Scientist: The target is a bacterial RiboL-PSP-HEPN domain-containing protein, with this sequence: MRNSLTLFNSNIAQAREISVLYDYLVATVAIPQQFDDLLRSQLVYAVSAFDKLMHDLVRIGMVQSFMGVRPRTGKYLSEPISMQVHTEMVQATIPPKEHVFEQALFRKFKVVSFQDPAKIADGLSYIWDESQKWQKIAASLGMPDAAVRTRLKLIADRRNAIVHEADIDPSTNTKFPIGKVESEGSLDFLGACGNAIANLVA

The starting design is an 85-residue minibinder: DDDDDDIIQELLAALIELMQEMAGADPDDRPDDMEDFIEKLEIMIKQMDKFGEDHEDDDEDRKIILKFLKKVIIKILKHLKKKIK

Modelled complex:
Amino acid sequence: MRNSLTLFNSNIAQAREISVLYDYLVATVAIPQQFDDLLRSQLVYAVSAFDKLMHDLVRIGMVQSFMGVRPRTGKYLSEPISMQVHTEMVQATIPPKEHVFEQALFRKFKVVSFQDPAKIADGLSYIWDESQKWQKIAASLGMPDAAVRTRLKLIADRRNAIVHEADIDPSTNTKFPIGKVESEGSLDFLGACGNAIANLVA
Amino acid sequence: DDDDDDIIQELLAALIELMQEMAGADPDDRPDDMEDFIEKLEIMIKQMDKFGEDHEDDDEDRKIILKFLKKVIIKILKHLKKKIK
């Protein structure tokens, strides 16, 4: 888990460097609205990094439960495996059965996004037996629970609009505005939120 | 996975370095520097096009990030080419 958090923090730092590029372009070219897609790219990059961190935490935590070094939650114990995965694990030598199990988890979670608060909490239930997950995360951030969940939902909705709908506001037929302060604020929040979750499930 | 992270990270680092060079360039020396900047940007576009062809099934977020970066690079190119003429 520590390596995944280190990578996440590096990816957030890389996404923040897009602001440096934006600033140089605005200073050099003097048409700031022409480069707003950099700020959209920054937001998508940060959400992608956060989603990857959530995937890594859940997968690594489940492997730890498989190996008997993490407590097994009810959701972990209820997770079905296919007869194919079971056969592969029983026959495993090199690579070992925990690697076979991990590869099955990669396939399982490939079609899942961990951006929406409810989906994040559901995924974390595999590795974290806490009934008040968002209250604990919000306490770590020094924020109200509802504010954390609302902020994540808005960021996820904005990422979906950018990726799937070209960021077009259907009521105006123009792109949703985006600013550097807003985009950097989203990076700050996702960075803090990812670190809080990683530390709580460590 | 590592190849995808490498291309975006490499492009961002190269673009930031290029913009720092452009910001530090003497305005009077800019014509020669601009041809070098244009060549570097055109190479980046070719790399991005090659990557897109080889990785059509890549992650959705990574593809949109590269698409936006390419659009920005093209806008920078158009701006620089206007200044040479």

Where do they meet?

Colleague: Binder helices 1 and 3 lie against a helical surface. Helix 1 covers target I18, L21 and Y24, while helix 3 runs from target V44 and Y45 past S41 and L38 to V29. All structures and effects on binding here are computed predictions, not measurements.

Scientist: What happens with I8L, L15I and I16N in binder helix 1?

Colleague: Predicted affinity is far lower. Originally these residues touch target Y45, L21 and E17, respectively, but the variant cannot be placed reliably. Reshaping two hydrophobic side chains and making another polar may spoil the fit. The starting design remains the parent sequence.

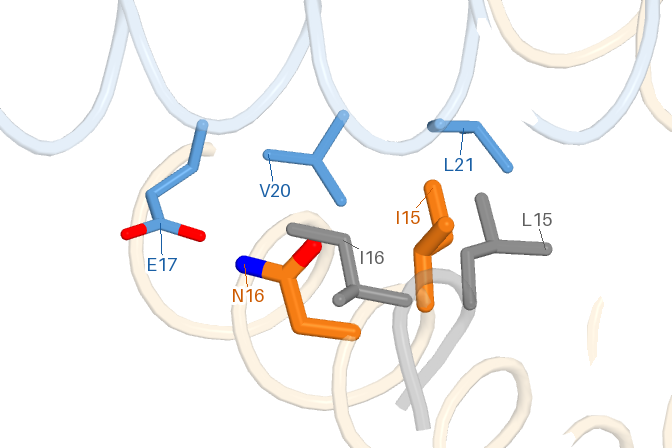
Binder I16N and L15I near target E17, V20 and L21, with old side chains gray, new ones orange and target residues blue. Each close-up shows one of several predicted models, with close polar atoms joined by dashes; the text follows the consensus of the predictions, so the two can differ.

Scientist: And A13Q and I16Y in helix 1, with D61E in helix 3?

Colleague: They are expected to hurt badly, and no dependable binding mode emerges. In the parent sequence, A13 has no steady contact, I16 meets target E17, and D61 rests on target V44 and S48 while forming a salt bridge with R159. A longer glutamate could misplace that charge, though the bulky tyrosine could also be responsible.

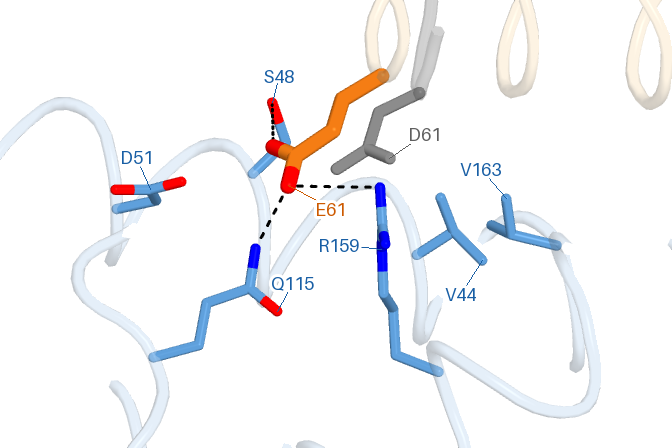
Binder D61E among target V44, S48 and R159.

Scientist: How about L12F in helix 1, with F68H and H79Y in helix 3?

Colleague: That variant underperforms in silico. Position 12 keeps target I18 but trades Q14 for Y45. H68 retains target D37 and R40 and hydrogen-bonds to S41, but loses I162, while Y79 adds target T28 to V29. The new contacts may not repay the loss of phenylalanine's nonpolar packing at 68, though the effects cannot be separated.

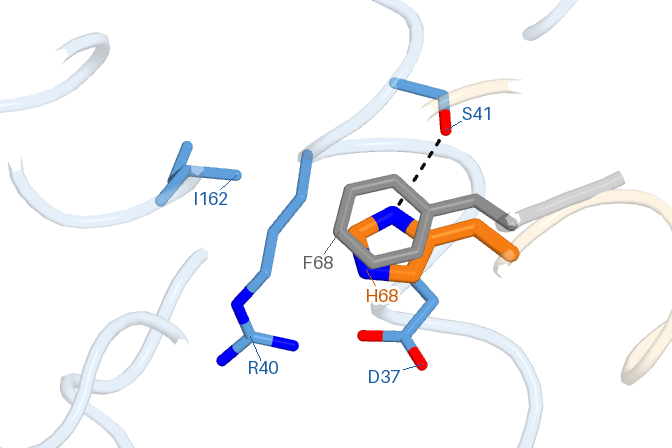
Binder F68H beside target D37, R40, S41 and I162.

Scientist: What does L69W do alone, in the middle of helix 3?

Colleague: It is predicted to strengthen binding. Leucine only grazes target L38, whereas tryptophan lies against I18 and L38 and hydrogen-bonds to S41. Its large ring probably fills spare room while offering an NH to the serine. Elsewhere, binder K75 gains a hydrogen bond to target Q34, and binder E60 lets go of target V163 and H164. L69W joins the parent sequence.

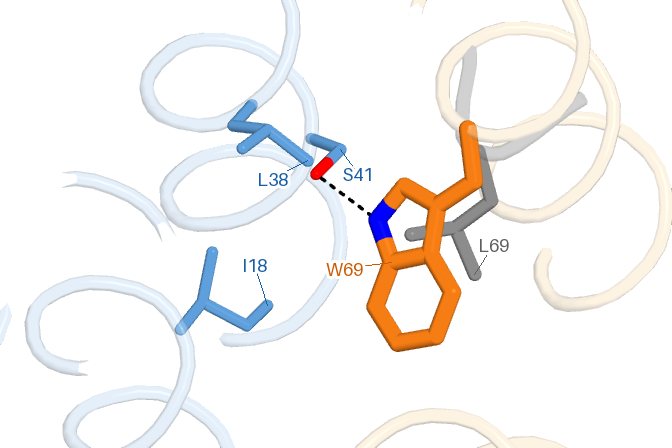
Binder L69W with target I18, L38 and S41.

Scientist: What about A23Y, toward the end of helix 1?

Colleague: Predicted affinity is essentially unchanged. Alanine hardly reaches target Y24 and T28. Tyrosine contacts both, plus V29, and backbone hydrogen bonds link binder positions 23 and 24 to target Y24. Extra contacts need not bring a benefit, and A23 stays.

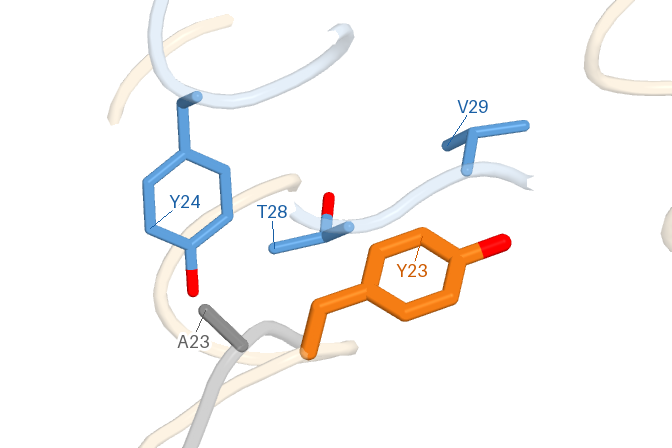
Binder A23Y near target Y24, T28 and V29.

Scientist: And D6E, early in the same helix?

Colleague: It is predicted to weaken binding sharply. Neither acid holds a steady contact with the target. Binder M19 loses target Y24, binder K75 loses a hydrogen bond to target Q34, and binder E60 regains target V163 and H164. These remote changes don't readily explain so large an effect.

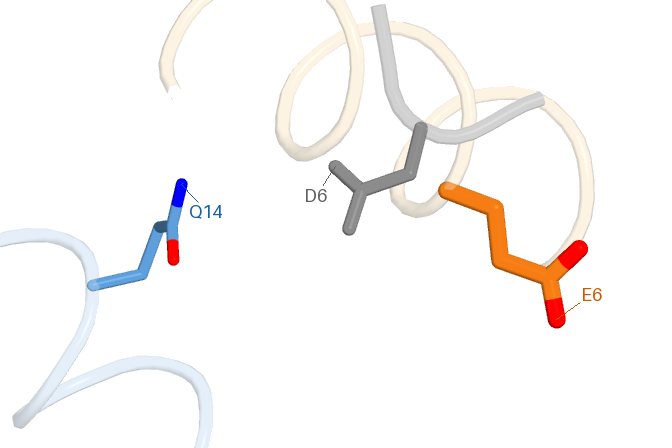
Binder D6E, shown with target Q14.

Scientist: Suppose A23Y comes with F51N in helix 2 and F68L in helix 3?

Colleague: The variant performs about like the parent sequence in silico and isn't kept. Y23 reaches target T28 and V29, and position 51 stays out of the interface. L68 keeps target D37 and S41, exchanging I162 for R40, while binder E60 recovers target V163 and H164. A smaller hydrophobic residue seems tolerable at 68, at least in this company.

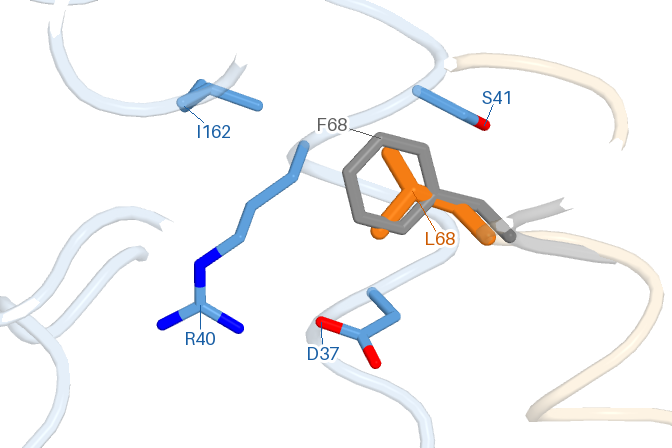
Binder F68L with target D37, R40, S41 and I162.

Scientist: What comes of M22V in helix 1, with I65L and H79S in helix 3?

Colleague: Predicted binding is greatly diminished, and the binder's placement becomes uncertain. In the parent sequence, M22 has no steady partner, I65 sits against target S41, V44 and Y45, and H79 meets target V29 and I31. Leucine's different branching may fit poorly, and serine may be too small to cover that nonpolar patch.

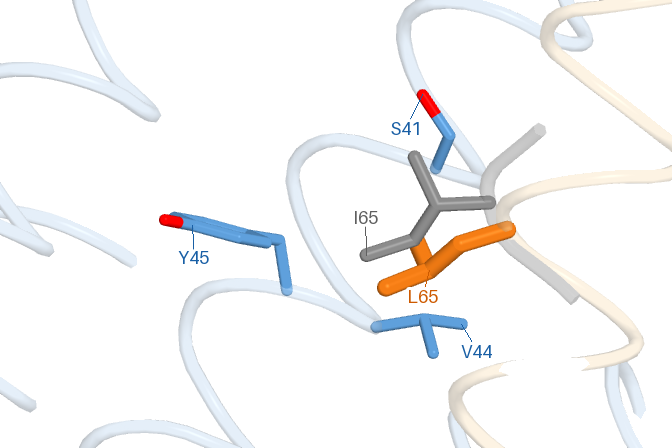
Binder I65L beside target S41, V44 and Y45.

Scientist: And K71N, I76V and H79Y, all in helix 3?

Colleague: Together they are predicted to boost binding, and all enter the parent sequence. Position 71 only brushes target D37, before and after. V76 replaces isoleucine's packing against target L25 with light contact to L25, V29 and F35. Y79 covers target V29 and I31 as histidine does, and its larger ring may suit them better. But H79Y also appears in an earlier variant that underperforms, so the credit belongs to the set.

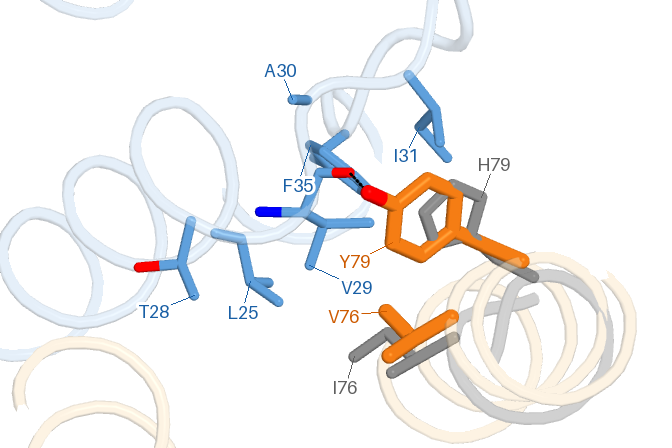
Binder H79Y and I76V near target L25, V29, I31 and F35.

Scientist: How do D6E, L15I and I65Q fare together?

Colleague: They are expected to hurt severely, leaving no trustworthy arrangement of the complex. Beforehand, D6 skims target Y45, L15 touches L21, and I65 covers S41, V44 and Y45. A polar amide plausibly suits that largely hydrophobic patch poorly, but D6E is already damaging alone in an earlier parent sequence.

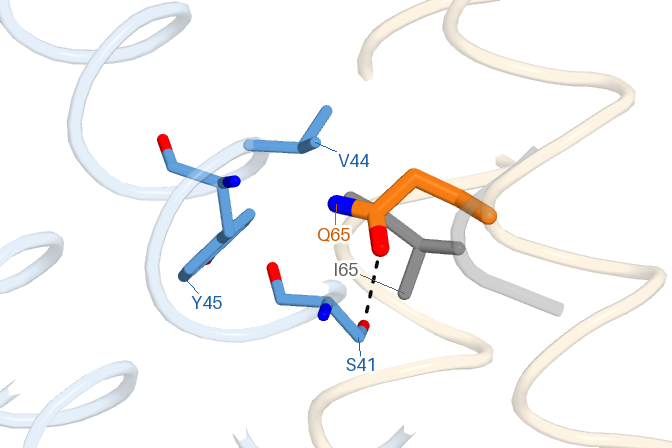
Binder I65Q with target S41, V44 and Y45.

Scientist: What does A23Y do in the present parent sequence?

Colleague: Here predicted affinity is lower. Alanine now rests against target Y24, and tyrosine keeps that contact and adds T28. That doesn't explain the decline, but it shows that a substitution neutral in one background can cost something in another.

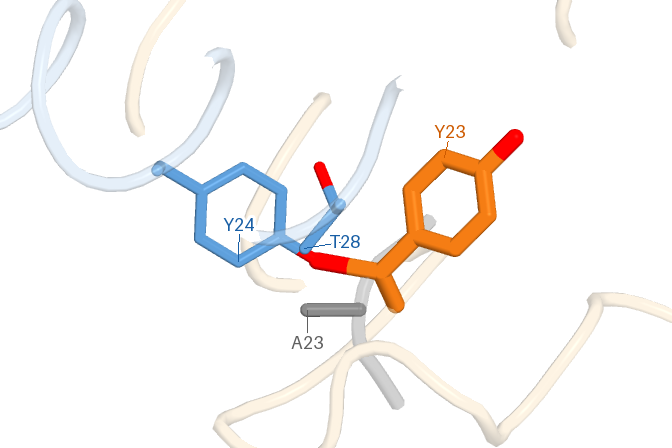
Binder A23Y beside target Y24 and T28.

Scientist: What about I65H, N71H and K75L along helix 3?

Colleague: This variant underperforms by a wide margin in silico, with no reliable docking position. In the parent sequence, N71 grazes target D37, K75 touches Q33, and I65 occupies the patch at S41, V44 and Y45. A flat, polar histidine may be a poor replacement there, although the other substitutions could contribute.

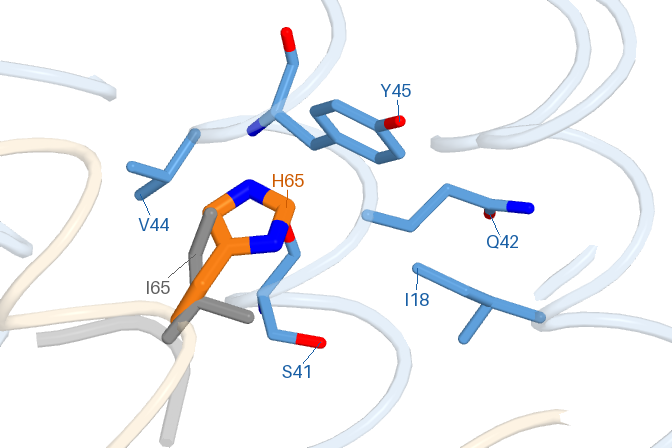
Binder I65H, laid onto the parent sequence's pose, near target S41, V44 and Y45.

Scientist: And Q9A and Q20N in helix 1, with Y79L?

Colleague: Predicted affinity falls steeply. Position 9 swaps packing against target Q14 for a backbone hydrogen bond. N20 loses glutamine's packing and hydrogen bond with target Y24, probably because it is shorter, and L79 keeps target V29 but drops I31. Binder V76 gains target L25, but binder L12 and I16 both lose target L21, suggesting that helix 1 loosens.

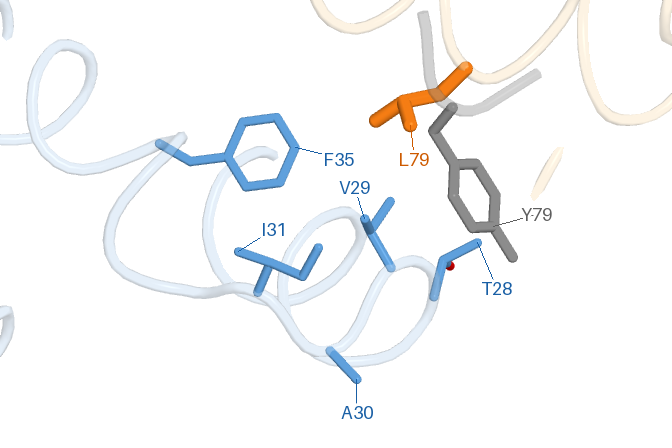
Binder Y79L among target T28, V29 and I31.

Scientist: What happens with I8F, I65V and W69L?

Colleague: They are predicted to weaken binding greatly. F8 still meets target Y45, but the shorter V65 loses it, keeping S41 and V44. L69 only skims target L21 and L38, giving up tryptophan's I18 contact and S41 hydrogen bond. Binder D61 also loses its hydrogen bond to target S48. Undoing L69W likely explains part of the loss.

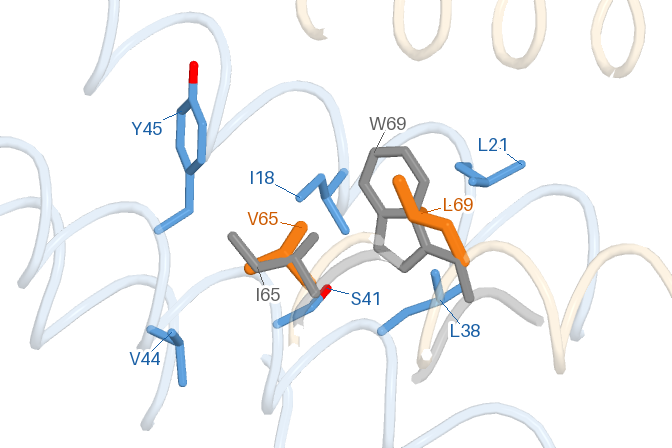
Binder I65V and W69L with target I18, L38, S41, V44 and Y45.

Scientist: How about M19A in helix 1?

Colleague: It outperforms the parent sequence in silico and is carried forward. Methionine touches target L21, Y24 and L25. Alanine keeps only Y24, while binder V76 now settles against target L25. Removing a long, flexible side chain may let its neighbors seat better.

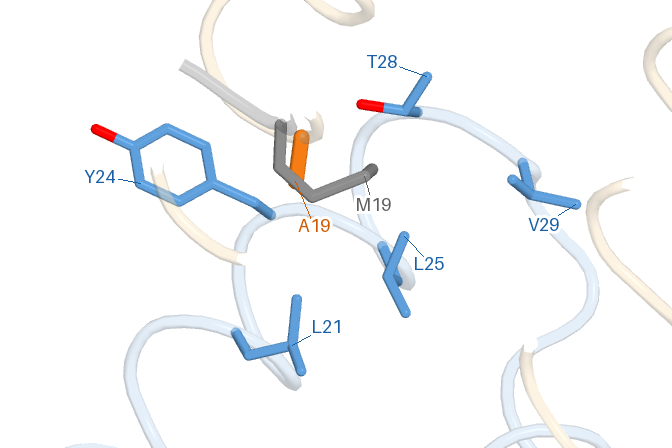
Binder M19A near target L21, Y24 and L25.

Scientist: And I8V, nearer the start of that helix?

Colleague: Little change in binding is expected, so I8 stays. Both side chains contact target Y45, which suggests that isoleucine's extra carbon is dispensable.

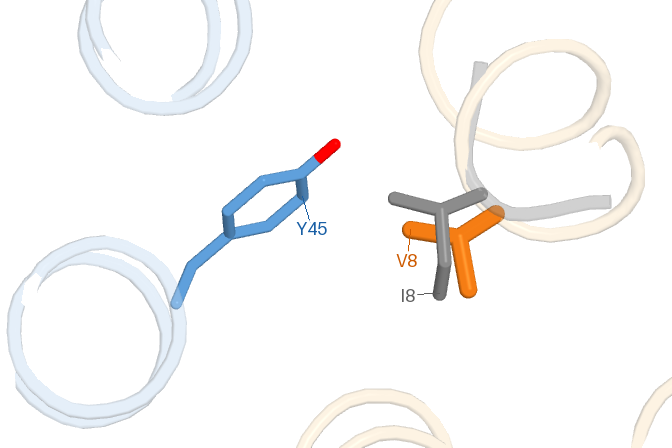
Binder I8V beside target Y45.

Scientist: What about I16L, midway along helix 1?

Colleague: Predicted affinity is about level, and I16 stays. Leucine keeps target V20 and L21 but loses E17. Binder L12 loses target E17 and L21, and binder Q20 its hydrogen bond to target Y24, while binder Y79 gains one to the backbone of target T28. These changes may roughly cancel.

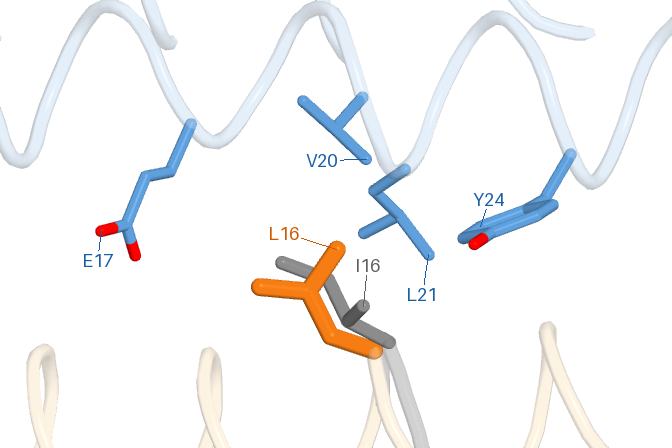
Binder I16L with target E17, V20, L21 and Y24.

Scientist: And I64A in helix 3?

Colleague: It is predicted to diminish binding drastically. Alanine still touches target V163, as isoleucine does, but the binder shifts. Binder Q9 loses target Q14, binder L12 moves from target E17 and L21 to Y45, and binder I16 and L18 pick up target Q14 and L21, respectively. Isoleucine's bulk may act as a spacer that keeps both helices aligned.

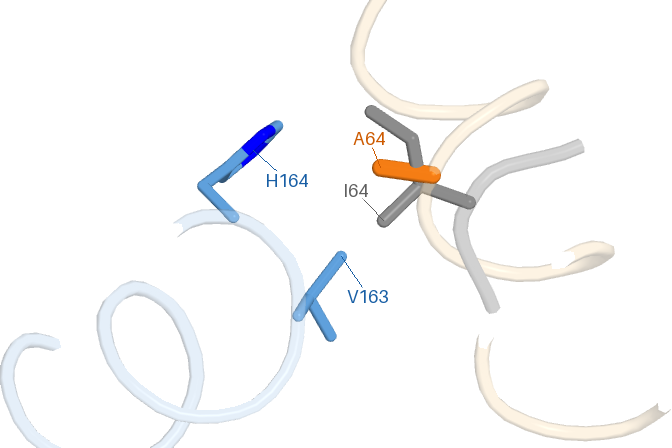
Binder I64A near target V163 and H164, with the old binder laid onto the new pose.

Scientist: Which design is best overall?

Colleague: The one carrying M19A, L69W, K71N, I76V and H79Y. Its predicted binding is far better than the starting design's, and its interface is modelled with confidence: DDDDDDIIQELLAALIELAQEMAGADPDDRPDDMEDFIEKLEIMIKQMDKFGEDHEDDDEDRKIILKFWKNVIIKVLKYLKKKIK

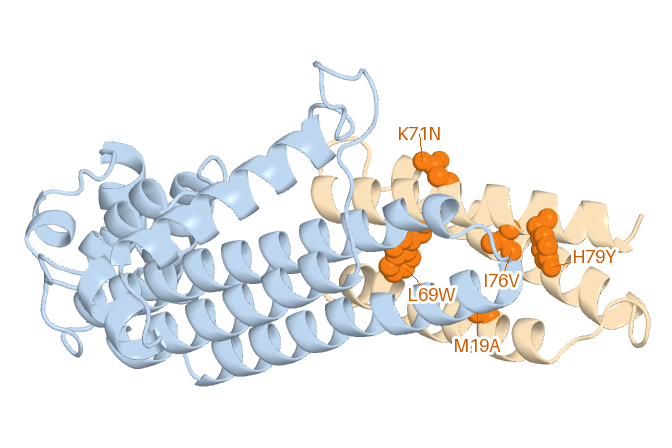
The whole final complex, with the target pale blue, the binder pale orange and side chains that differ from the start as orange spheres.

Scientist: So what does this target want from a binder?

Colleague: The predictions favor two helices with closely fitted hydrophobic faces. On helix 3, the clearest evidence supports tryptophan at 69, reaching target I18, L38 and S41, and isoleucine's bulk at 64 against target V163. Combined substitutions suggest keeping I65 against target V44 and Y45, D61 paired with target R159, a hydrophobic residue at 68 and an aromatic one at 79 over target V29.

On helix 1, they favor nonpolar side chains at 12, 15 and 16 around target L21, with a small alanine at 19 and probably glutamine at 20 facing target Y24. Isoleucine or valine serves at 8, and isoleucine or leucine at 16.

They argue against alanine at 64, glutamate at 6 and tyrosine at 23, and more tentatively against any replacement of I65. Overall, they favor side chains sized to the available room over those that simply add contacts.